Researcher: The target is a DUF559 domain-containing protein from Verrucomicrobiota, with this sequence: MKLLRHRDAIPPSRLERKFFLFWQSLGGPDLKREFRFHQTRKWRADFAHIESRTLIEIEGGIYIQGRHNRPQGFAADAEKYLEAALDGWCVLRLTELQITASTVERIIALIQTAGVKSV

The starting design is a 72-residue minibinder: MIDLTAEEYKEQQKAFRKDILRIAEEIDREFKESDSKEDEEVEDLALMILLEIIQFVDGRFDRAIEEAERRQ

This is the structural model for those sequences.
Amino acid sequence: MKLLRHRDAIPPSRLERKFFLFWQSLGGPDLKREFRFHQTRKWRADFAHIESRTLIEIEGGIYIQGRHNRPQGFAADAEKYLEAALDGWCVLRLTELQITASTVERIIALIQTAGVKSV
Amino acid sequence: MIDLTAEEYKEQQKAFRKDILRIAEEIDREFKESDSKEDEEVEDLALMILLEIIQFVDGRFDRAIEEAERRQ
């Protein structure tokens, strides 16, 4: 499993880069980029934290470029996230409004708490 | 850098990350209310550069920490 500390792992979109910069600045644990979470479907999550089974999706926007309100895009996203949840993934979806130091810090805390469940 | 302990390197890395975070928040604040395409491009350039810097410096700290832990 490749860690997201190599230079060629820089996220391709502005919002993904912004999220990842906050993540690294706050000392977040390593994330897997473009993670395939399904055995047969070619779905990818922007980021994944495997130990806590968490997927992080950066939504490009509800304006023009995102999967906006078209029925096909919405239904496809719903199927993707339903199957992730049924497979035990915690799915976090962030728009630009959620990409803040405070939100990222809360996600890091969540992931670290999930990893501490031991005997 | 001379032979620091792993903990000393970790403290330096934490301080560096704190500086990057401060700068990232200031950039976000500066461009928060702009709809300008030019401003979006400038913001993204700044984010790209900061991301390259943090990845490079963190990579050096990670290696220094690993080496220090092997010496201890």

How does it sit on the target?

Modeller: The structures and every effect on binding are computed, not measured, and reflect how a prediction rates the interface. The binder lays two helices against a target helix. On the first, binder Arg17, Leu21, Ala24 and Glu25 cover a patch around target Leu21, Phe22 and Ser25. On the second, binder Leu47, Met48, Leu50, Leu51 and Ile54 follow the target from Arg17 to Ser25. Binder Asp28, Glu40, Glu43 and Asp44 form salt bridges with a basic cluster: target Arg14, Arg17 and Lys18.

Researcher: Call the best design so far the parent. What does E25I do in the binder's first helix?

Modeller: The modelled interaction gets stronger. Binder Glu25 lies against target Phe22 and Ala101, while isoleucine keeps only Ala101, and binder Asp62 loses a salt bridge to target Arg5. Those losses don't explain a gain, though removing a charge from a nonpolar patch may help. E25I is carried forward.

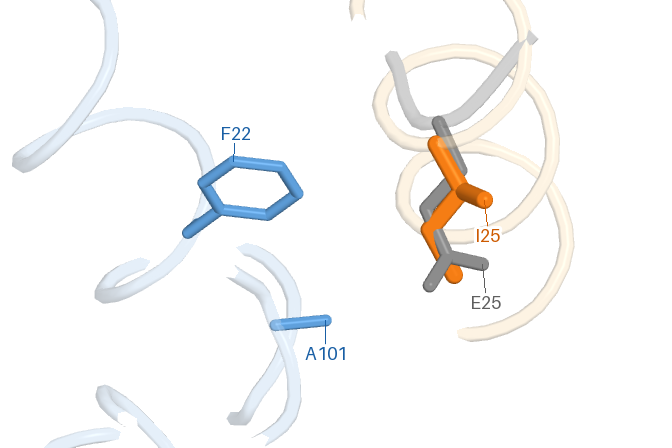
E25I beside target Phe22 and Ala101, with the old side chain gray, the new one orange and target residues blue. Throughout, dashed lines are the polar contacts of just the one model drawn; the text follows the consensus of the predictions, so the two can differ.

Researcher: What about L21Q in the first helix with E52Q in the second?

Modeller: The predicted interaction is far weaker. Binder Gln21 retains target Ser25 and Leu26 but loses the leucine's contact with Phe22. Binder Gln52 meets target Ile10, where the glutamate only grazed Leu3. A polar amide probably suits the aromatic patch poorly, but the two edits aren't separated.

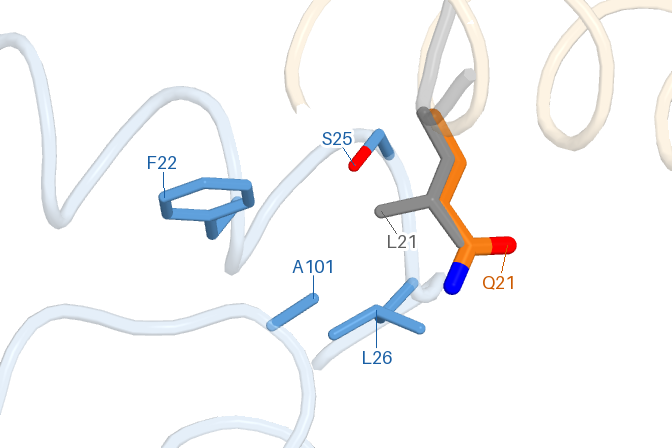
L21Q with target Phe22, Ser25, Leu26 and Ala101.

Researcher: And A24T in the first helix with L51Q in the second?

Modeller: The modelled interaction is about the same, so the parent stays. Binder Thr24 keeps target Phe22 but loses Leu21. Binder Gln51 trades the leucine's packing against target Arg17, Phe20 and Leu21 for a hydrogen bond to that arginine. This bond and new contacts elsewhere may offset the loss.

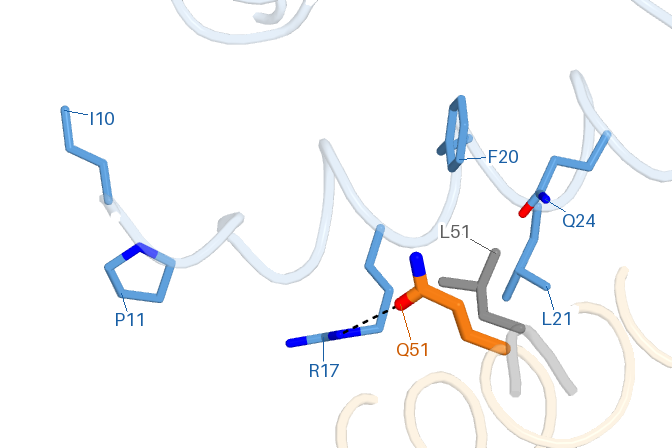
L51Q among target Ile10, Arg17, Phe20 and Leu21.

Researcher: How does E43V fare in the second helix?

Modeller: It weakens the modelled interaction. Binder Glu43 forms salt bridges with target Arg14 and Lys18, whereas valine makes no lasting contact. Binder Lys32 also ends up near target Lys18, positive beside positive. The basic cluster seems to need an acid here.

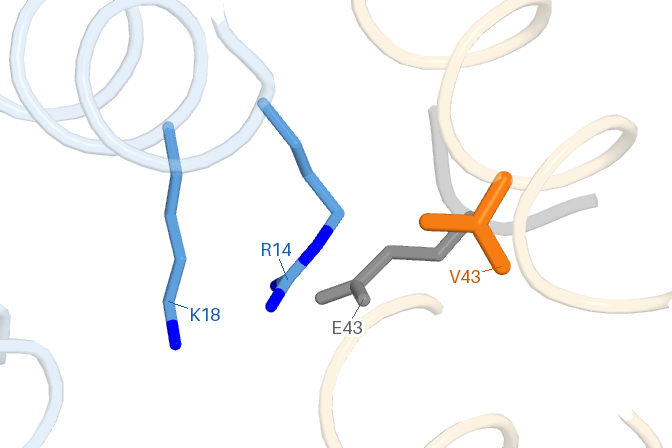
E43V with target Arg14 and Lys18.

Researcher: What happens with I54F, further along that helix?

Modeller: The computed interaction becomes much weaker. Like the isoleucine, binder Phe54 rests against target Gln24 and Ser25, but binder Arg17 loses target Gly27 and binder Leu21 loses target Ser25. The bulky ring may disturb how the first helix sits.

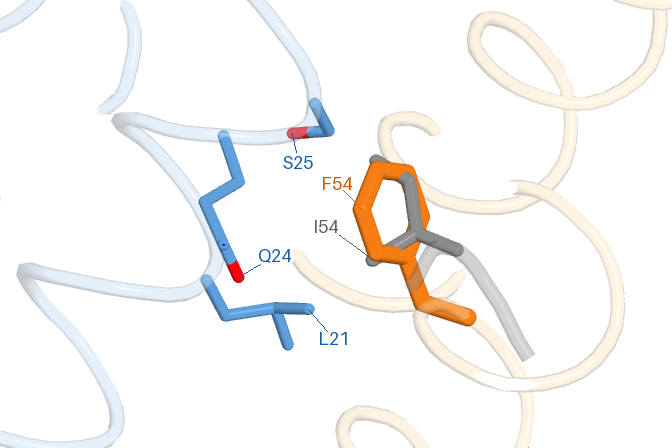
I54F beside target Leu21, Gln24 and Ser25.

Researcher: And a shorter side chain, with L51V?

Modeller: There is little change in the modelled interaction. Binder Val51 holds target Phe20 and Leu21 but no longer reaches Arg17. Binder Ile20 picks up target Leu21, and binder Gln55 target Phe20, perhaps compensating. The parent keeps its leucine.

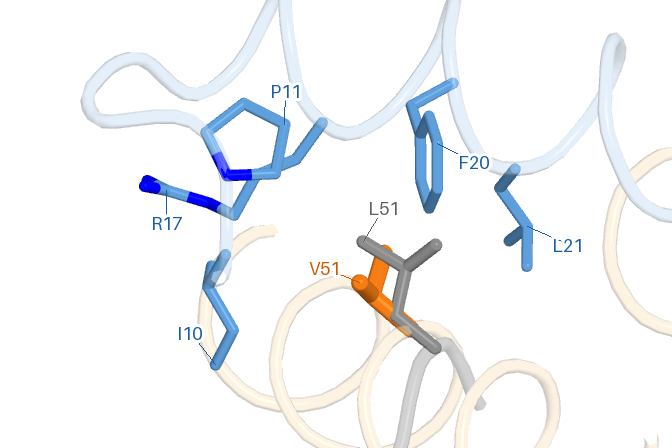
L51V with target Arg17, Phe20 and Leu21.

Researcher: What about leucine's isomer, with L51I?

Modeller: The predicted interaction holds about level, and the parent is retained. Binder Ile51 touches target Arg17, Phe20 and Leu21 just as leucine does, so this surface appears to accept either branching pattern.

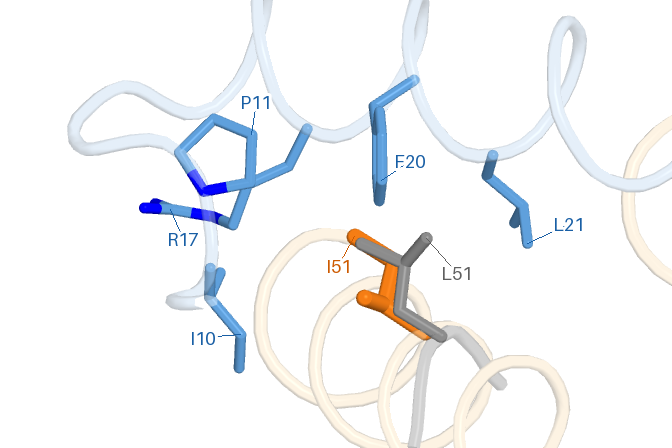
L51I with target Arg17, Phe20 and Leu21.

Researcher: And L51M?

Modeller: That makes the modelled interaction far weaker. Binder Met51 keeps target Phe20 and Leu21 but loses Arg17, and binder Glu40 loses its salt bridge to target Arg14. Valine gives up target Arg17 without a penalty, so that loss alone is no explanation. Methionine's flexible, unbranched chain may fit less well.

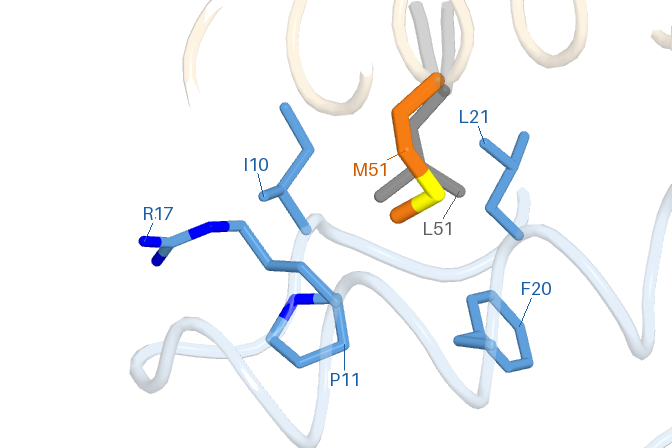
L51M near target Arg17, Phe20 and Leu21.

Researcher: How does a design with I25V and L51W compare?

Modeller: Its computed interaction is much weaker. Binder Val25 loses target Ala101 and only brushes Phe22. Binder Trp51 keeps target Arg17 and Phe20 and reaches Pro12 and Arg33, but leaves Leu21. The large ring may be a poor fit despite its reach, though either edit could be responsible.

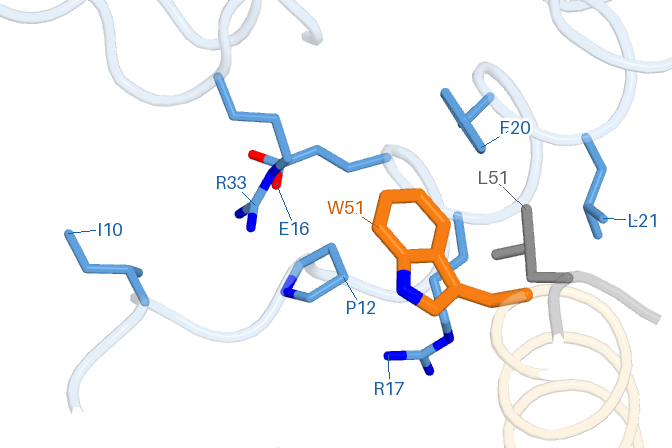
L51W among target Pro12, Arg17, Phe20, Leu21 and Arg33.

Researcher: What about E30R in the first helix and D58V in the second?

Modeller: Together they strengthen the modelled interaction. Neither position has a persistent target contact before or after, but binder Arg17 gains a hydrogen bond to the backbone of target Gln24. The effect may be indirect, through the binder's reduced negative charge or the seating of its helices, and neither edit can take sole credit. Both join E25I in the parent.

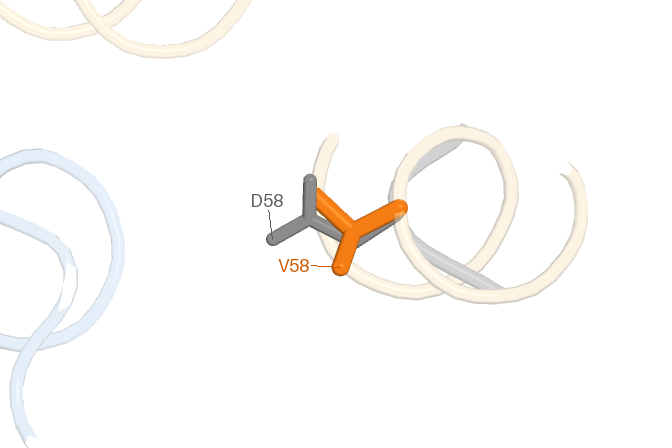
D58V, with no target residue near enough to be drawn.

Researcher: On that parent, what do E40N and L51Q do, both in the second helix?

Modeller: The predicted interaction weakens sharply. Binder Asn40 loses the glutamate's salt bridge and hardly reaches target Arg14. In this parent, binder Leu51 lies against target Ile10, Arg17, Phe20 and Leu21, while glutamine meets Leu4 instead. A charge pair and a nonpolar patch go together, so this design can't apportion the cost.

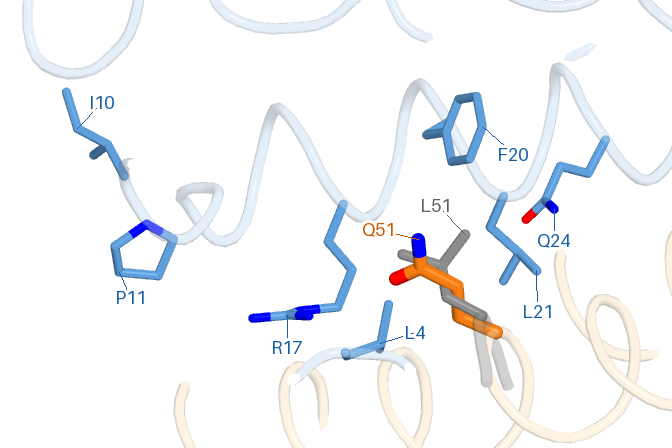
L51Q with target Leu4, Ile10, Arg17, Phe20 and Leu21.

Researcher: And L51Q paired with I54F?

Modeller: The modelled interaction is far weaker than the parent's. Binder Gln51 loses target Ile10 and only skims Arg17, Phe20, Leu21 and Gln24. Binder Phe54 keeps target Gln24 but loses Ser25. Binder Arg17 loses target Gly27, as it does with I54F alone, so the ring plausibly contributes.

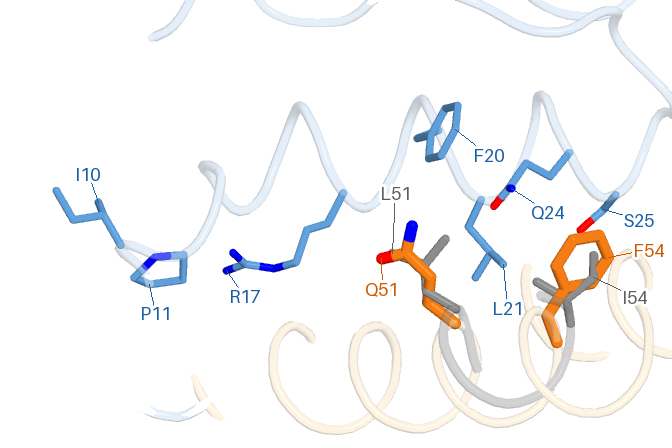
L51Q and I54F with target Arg17, Phe20, Leu21, Gln24 and Ser25.

Researcher: What does E40H do by itself?

Modeller: It leaves the computed interaction essentially unchanged and isn't kept. Binder His40 still leans on target Arg14, without the salt bridge, and binder Asp44 gains packing against target Arg17. The charge at binder position 40 looks dispensable.

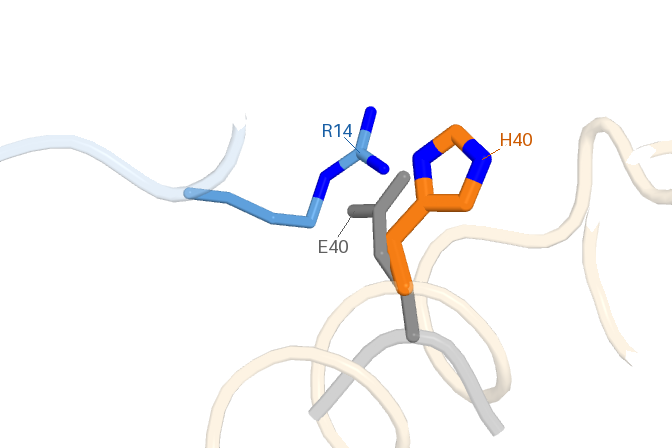
E40H beside target Arg14.

Researcher: How about E26A, in the first helix, with L51Q?

Modeller: The modelled interaction gets much weaker. Binder position 26 makes no stable target contact as either residue, while binder Gln51 has only glancing contact where leucine fitted closely. Lost nonpolar packing is the likelier cause, although an indirect effect of E26A can't be excluded.

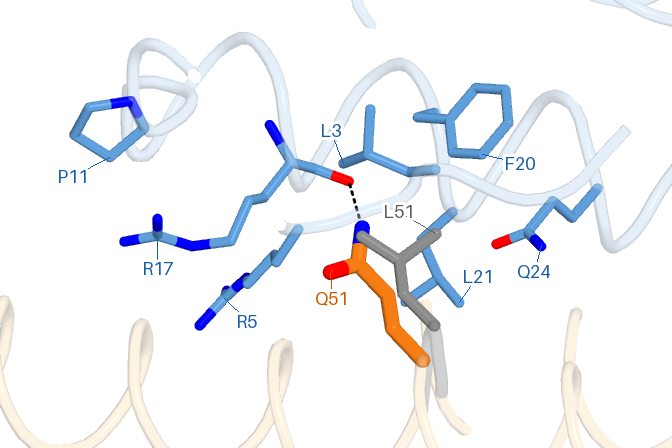
L51Q near target Arg17, Phe20, Leu21 and Gln24.

Researcher: And E33G, in the binder's loop, with E40N?

Modeller: The predicted interaction is much as before, and the parent stands. Binder position 33 has no regular target partner either way. Binder Asn40 stays against target Arg14 without the salt bridge. This suggests that L51Q, or the combination, accounts for the drop when E40N and L51Q come together.

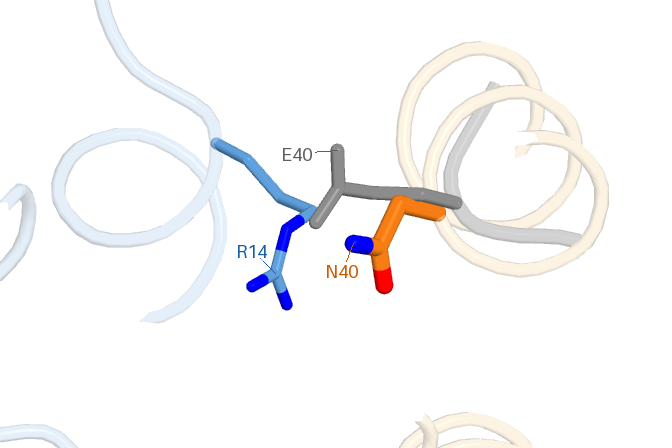
E40N beside target Arg14.

Researcher: What comes of L51Q with I54Y?

Modeller: A far weaker modelled interaction. Of the leucine's partners, binder Gln51 retains only target Leu21. Binder Tyr54 loses target Ser25 but touches Gln24 and hydrogen-bonds to its backbone, while binder Arg17 loses its own bond there and its contact with target Gly27. Binder Gln55 also bonds to target Gln24, and binder Glu43 nears the like-charged target Glu96. The new hydrogen bonds apparently don't repay the losses.

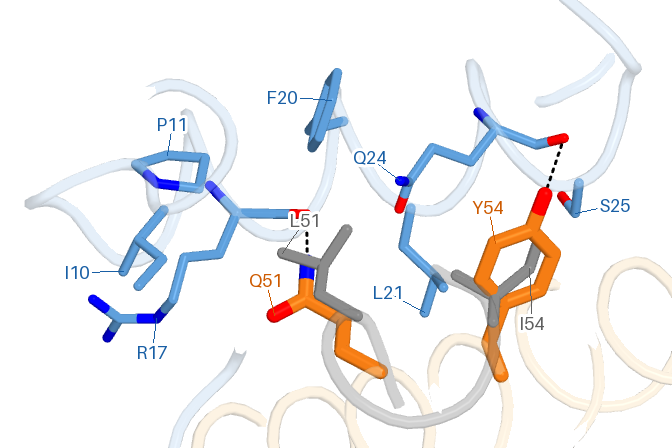
L51Q and I54Y with target Arg17, Phe20, Leu21, Gln24 and Ser25.

Researcher: Which design comes out best overall?

Modeller: The one carrying E25I, E30R and D58V: MIDLTAEEYKEQQKAFRKDILRIAIEIDRRFKESDSKEDEEVEDLALMILLEIIQFVVGRFDRAIEEAERRQ

Its modelled interaction is stronger than the starting design's, and its interface is predicted with confidence.

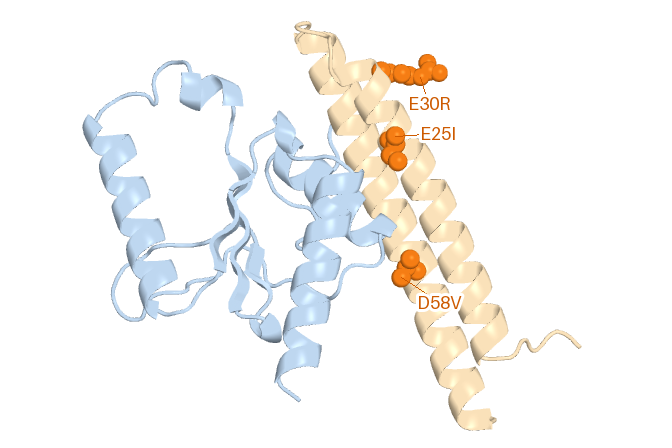
The final complex, with the target pale blue, the binder pale orange and the side chains changed by E25I, E30R and D58V as orange spheres.

Researcher: So what does this target want from a binder?

Modeller: The predictions favor branched nonpolar side chains along the target helix. At binder position 51, facing target Phe20 and Leu21, leucine, isoleucine and valine perform alike. Methionine fares badly, as does tryptophan alongside I25V, and glutamine is tolerated only in the design with A24T. Binder position 54, against target Gln24 and Ser25, favors isoleucine over an aromatic ring. Around target Phe22 and Ala101, they favor binder Ile25 over glutamate and, less certainly, binder Leu21 over glutamine.

They also favor an acid at binder position 43 to pair with target Arg14 and Lys18, while position 40 can do without one. Binder Arg30 and Val58 help as a pair, apparently indirectly, with binder Arg17 bonding to the backbone of target Gln24. The changes to avoid, in these predictions, are removing the acid at 43, adding bulk along the nonpolar face and, in most settings, making that face polar.